Designing a nanobody against an HTH domain-containing protein

The target is an HTH domain-containing protein from Eubacteriales: MSIHGVNARQLQIISILKEAKCTNTAELQEELGVSRRTLRTDIAYLKRVYPDKLITHRGRYTGGLEWVE

The starting nanobody, numbered sequentially along its chain: ELQLVESGGGLVQAGGSLTVSCAASGRISSITILGWSRQAPGKERELVAGIFNKDVTIYADSVKGRFTISRDNAKNTLYLQMNSLKPEDTAMYYCAALTNLDGKVNDPSDYDYWGQGTQVTVSG

All structures and binding effects here are computed, not measured, and may be mistaken.

For the nanobody variant D55E/T57E/G103Y, which way does binding move?

Result: Predicted binding deteriorates sharply, and the starting design remains the parent sequence. In CDR2, D55 hydrogen-bonds to target S15 and K18, and T57 pairs backbones with target M1. G103 in CDR3 does likewise with target A8. The variant cannot be placed reliably. Tyrosine may obstruct the close approach that glycine allows, but any of the swaps could be responsible.

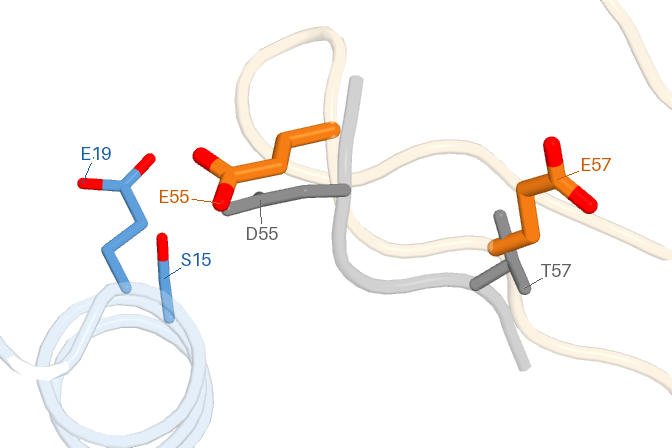
D55E and T57E beside target S15 and E19, with old side chains gray, new ones orange and target residues blue. The close-ups each come from a single predicted structure, whose polar contacts are dashed; the discussion ignores those that don't recur across predictions.

Would I58S hurt how this binder sticks to the target?

Result: Yes, it is predicted to hurt badly. The binder's I58, in CDR2, rests against target M1, I3 and L11, and with serine no convincing complex emerges. A small polar side chain probably leaves this hydrophobic patch poorly covered.

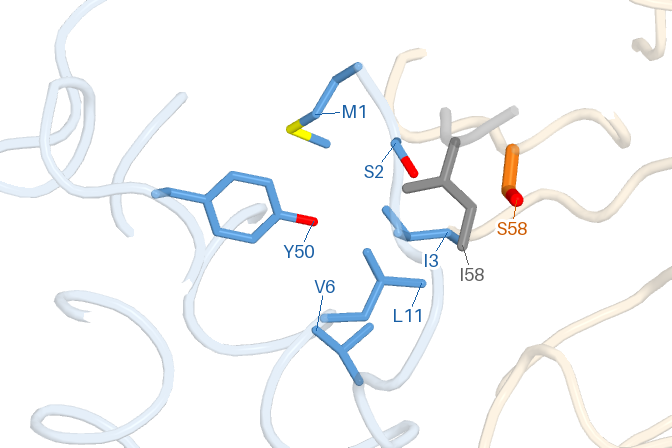
I58S among target residues including M1, I3 and L11.

Does I33H/Y59L/N106V raise binding?

Result: It doesn't; it greatly lowers predicted binding. In the parent sequence, I33 in CDR1 meets target A8 and L11, Y59 in CDR2 pairs backbones with target M1 and I3, and N106 in CDR3 lies against target I3 and H4. The variant's placement is too uncertain to show what replaces these contacts, and no swap can be singled out.

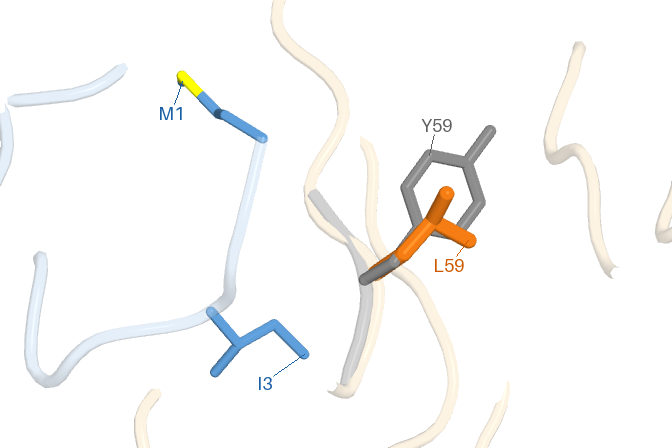
Y59L near target M1 and I3, with the variant overlaid on the earlier design's pose.

How does T32K fare against the target, compared with the parent sequence?

Result: It fares better in the prediction and becomes the parent sequence. T32 in CDR1 sits against target A8, which the lysine only grazes. Elsewhere, binder N106 gains a hydrogen bond to the backbone of target H4, while binder T57 loses its backbone bond to target M1. These shifts do not clearly explain the gain.

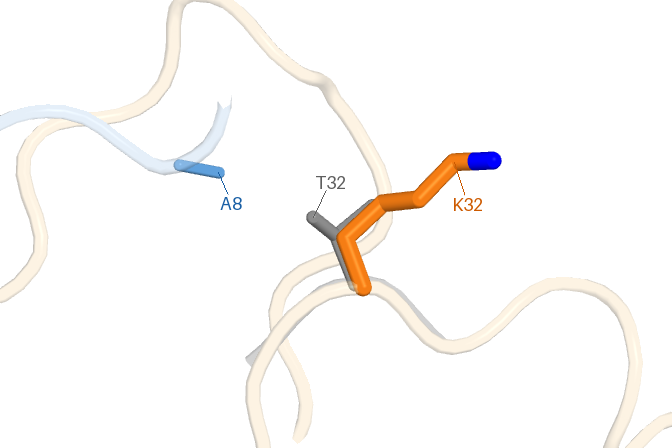
T32K beside target A8.

In which direction, if any, does I58P/Y59L/L98V shift binding?

Result: Modelled binding deteriorates severely. Binder I58 covers target M1, I3 and L11, binder Y59 bonds to the adjacent target backbone, and L98 in CDR3 scarcely reaches target A8. No trustworthy arrangement emerges after the swaps. Proline might distort the strand that presents Y59, although its effect is not isolated here.

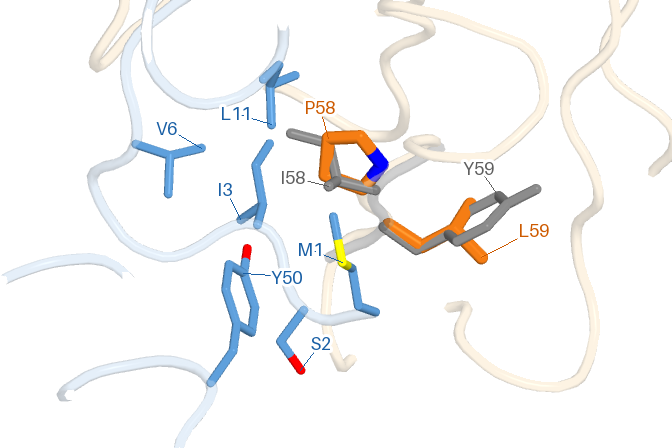
I58P and Y59L near target M1, I3 and L11, overlaid on the earlier design's pose.

Would V56I weaken the binder's hold?

Result: Yes, it is predicted to. Either side chain at this CDR2 position touches L11, I14 and S15 on the target helix. Binder T57 regains its backbone bond to target M1, but binder D55 loses its hydrogen bond to target S15, and binder V105 loses its packing against target N7. Perhaps valine already fills the space, and extra bulk nudges the interface out of place.

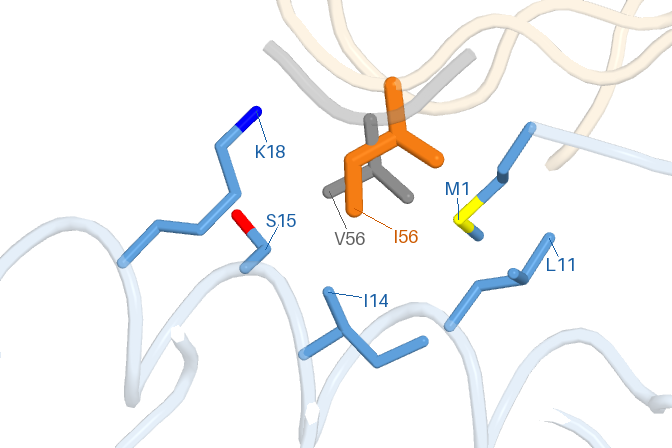
V56I beside target residues including L11, I14 and S15.

Does I33D strengthen binding?

Result: It doesn't; computed binding falls steeply. The binder's isoleucine lies against target A8 and L11, whereas the aspartate variant has no dependable bound position. Burying a charge against nonpolar side chains strips away its water without offering a partner, which is a likely cost here.

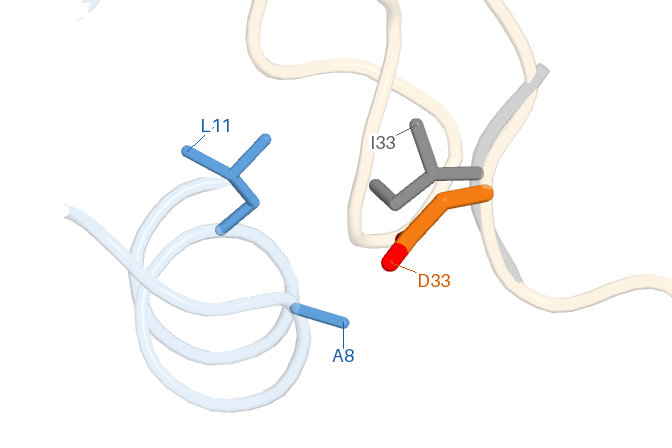
I33D near target A8 and L11, overlaid on the earlier design's pose.

How does Y59F compare with the parent sequence?

Result: It is expected to fare about equally, and is not kept. Both residues hydrogen-bond to target M1 and I3 through the backbone, which suggests why the tyrosine hydroxyl is dispensable. Binder T57 recovers its backbone bond to target M1 without evident benefit.

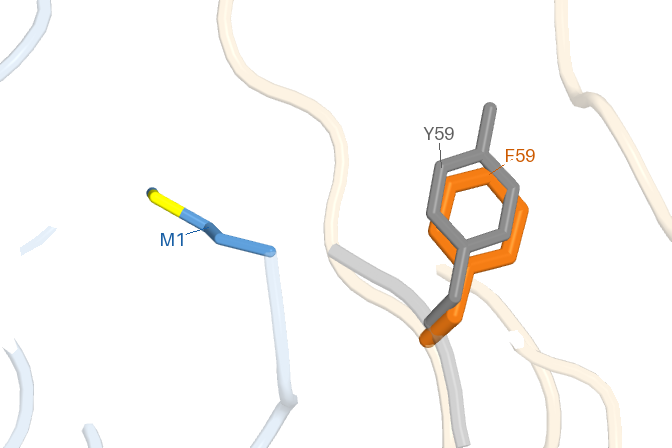
Y59F beside target M1.

For the I33V variant, which way does binding go?

Result: Predicted binding improves, and I33V joins T32K in the parent sequence. Isoleucine touches target A8 and L11, while valine keeps only A8. The contacts alone do not explain the gain. One possibility is that a shorter side chain, still nonpolar and branched, lets the surrounding surfaces settle together more comfortably.

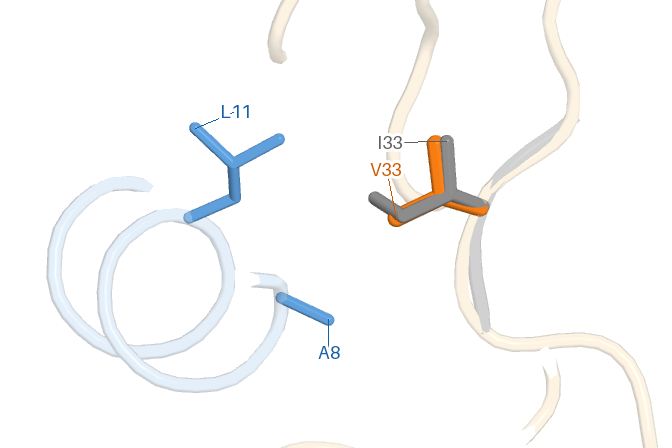
I33V beside target A8 and L11.

Would N100S hurt how the binder sticks?

Result: No, it is predicted to have no real effect, and the parent sequence stands. Asparagine and serine at this CDR3 position both merely brush target A8, so there seems little to gain or lose.

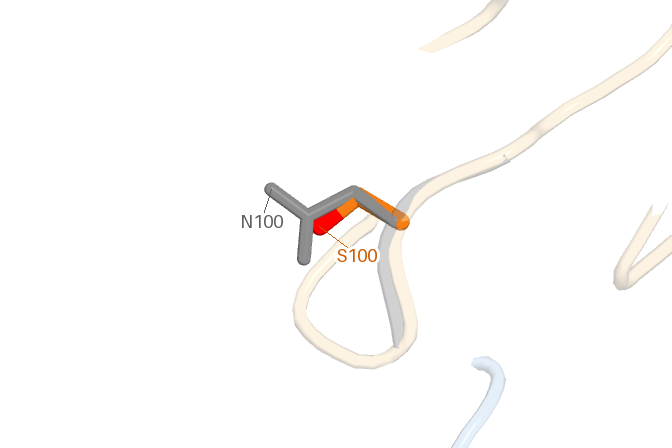
N100S, with no target residue near enough to be drawn.

Does I58V/N100S/N106G raise binding?

Result: It does, in the prediction, and all three swaps enter the parent sequence. Binder V58 retains isoleucine's contacts with target M1, I3 and L11 and adds S2. Binder S100 still only brushes target A8. N106G gives up packing against target I3 and a hydrogen bond to the target's H4 backbone, leaving faint contact with I3 and V6, and binder V105 also slips off target I3.

Since N100S alone changes little, the other swaps are likelier contributors. Valine preserves hydrophobic cover and glycine may relax CDR3, but their effects cannot be separated.

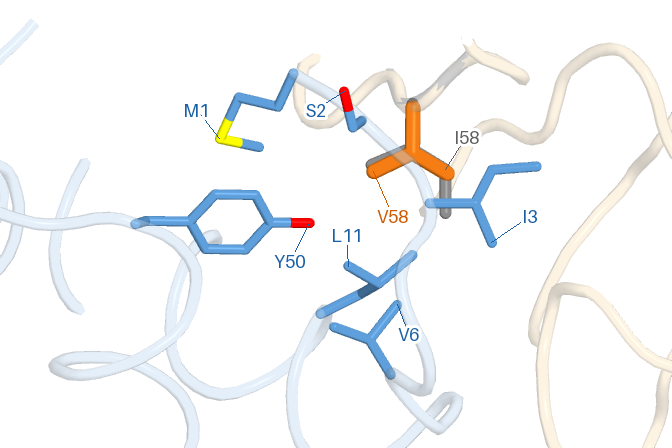
I58V among target residues including M1, S2, I3 and L11.

How does D55Y/V56F/V58Y fare beside the parent sequence?

Result: It is predicted to fare far worse. Binder Y55 trades aspartate's hydrogen bonds for one to target E19, and lies along target S15, K18 and E19. Binder F56 keeps target L11 and I14, leaves S15, and reaches M1 and K18. Binder Y58 retains only target I3.

Binder N53 gains a hydrogen bond to target S15, binder K54 a salt bridge to target E19, and binder V105 contact with target I3. However, binder V33 and F52 lose their packing against target A8 and S15 respectively, and binder Y59 loses its backbone bond to target M1. Together, the aromatic rings probably crowd CDR2 out of a fit that the new contacts cannot replace.

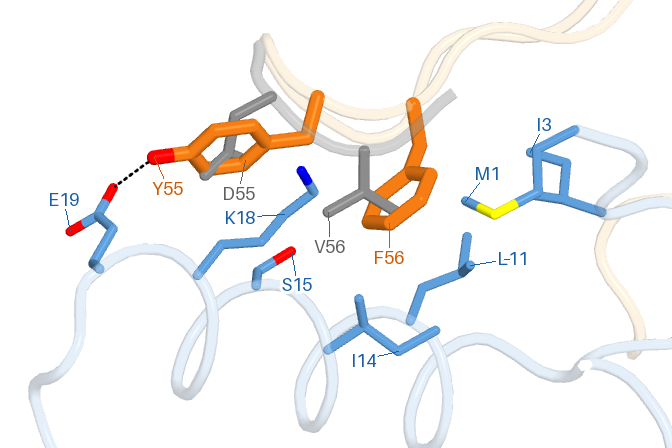
V56F and D55Y beside target residues including L11, I14, S15, K18 and E19.

In which direction, if any, does K104I move binding?

Result: No change is predicted, so the lysine stays. In CDR3 it skims target G5, V6 and N7, whereas isoleucine settles against G5 and N7. Binder V105 regains target I3 as binder V58 loses target S2. Closer packing on this fairly polar loop appears to bring no net reward.

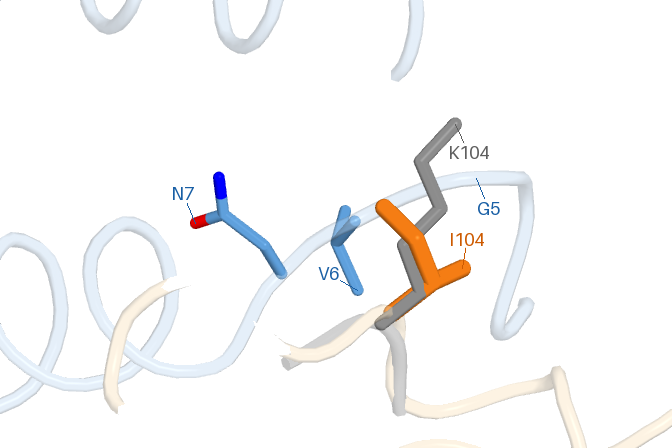
K104I beside target G5, V6 and N7.

Would D55L loosen the binder's grip?

Result: No, the prediction shows little effect, and aspartate is retained. Leucine loses the hydrogen bond to target S15, keeps the backbone bond to target K18, and rests against target E19, whose negative charge sits close to the aspartate's in the parent sequence. Relief from that repulsion may offset the lost bond.

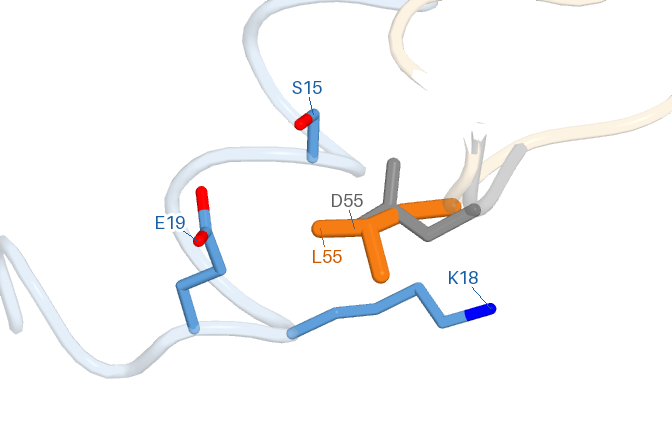
D55L beside target S15, K18 and E19.

Does V105S increase binding?

Result: It doesn't; modelled binding drops a long way. V105 in CDR3 pairs backbones with target V6 and nestles against target V6, N7 and L11. The serine variant yields no reliable complex. Serine could in principle make the same backbone bond, so the loss of nonpolar packing is the likelier cause.

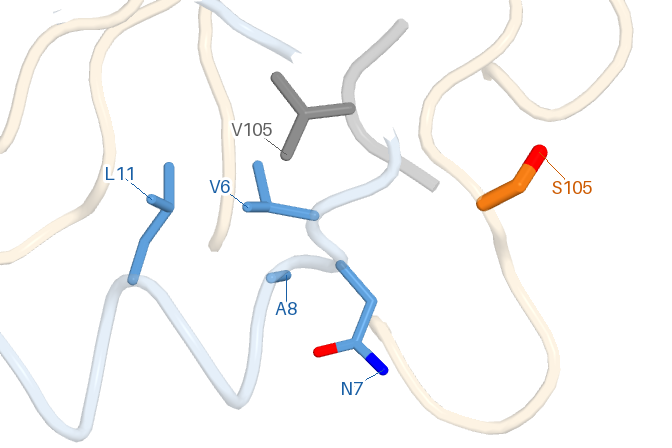
V105S near target V6, N7, A8 and L11, overlaid on the earlier design's pose.

How does K32T fare relative to the parent sequence?

Result: It fares about equally in the prediction, so K32 stays. Both residues now only graze target A8. The earlier advantage of lysine may depend on the surrounding sequence, which has since changed.

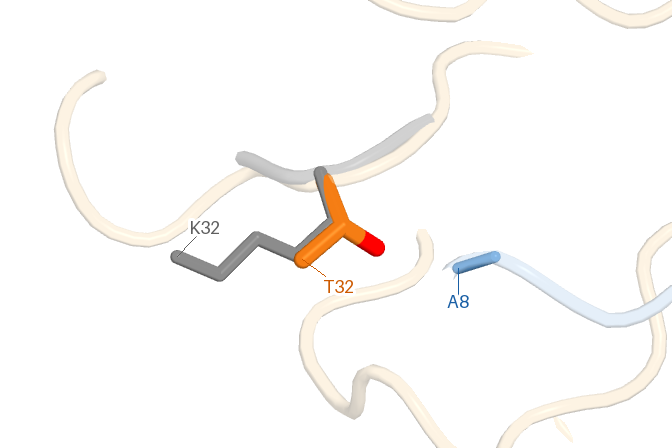
K32T beside target A8.

The best design overall carries T32K/I33V/I58V/N100S/N106G and is predicted to bind far better than the start.

Its sequence is: ELQLVESGGGLVQAGGSLTVSCAASGRISSIKVLGWSRQAPGKERELVAGIFNKDVTVYADSVKGRFTISRDNAKNTLYLQMNSLKPEDTAMYYCAALTSLDGKVGDPSDYDYWGQGTQVTVSG

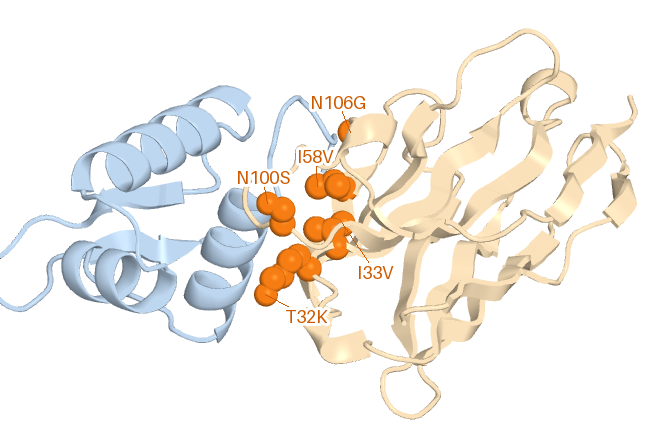
The final complex, with the target pale blue, the binder pale orange and side chains that differ from the start as orange spheres.

What, then, does this target want from a binder? The predictions favor compact hydrophobic side chains against its N-terminal loop and the helix face around A8 and L11. Valine serves at binder positions 33, 56, 58 and 105, alongside F52, which lies against target L11, Q12 and S15.

They also favor designs that preserve backbone pairing: binder Y59 with target M1 and I3, binder L101 with target A8 and R9, binder G103 with target A8, and binder V105 with target V6. The modelled interface includes a salt bridge from binder D102 to target R9 and hydrogen bonds from binder D61 and K64 to target S2, though no swap tests these.

Binder positions 32, 55, 100 and 104 allow some variation, and 59 accepts phenylalanine. The predictions argue against aspartate at 33, serine at 58 or 105, extra bulk at 56, and aromatic rings introduced together at 55, 56 and 58. On this surface, they favor a snug nonpolar fit over larger side chains.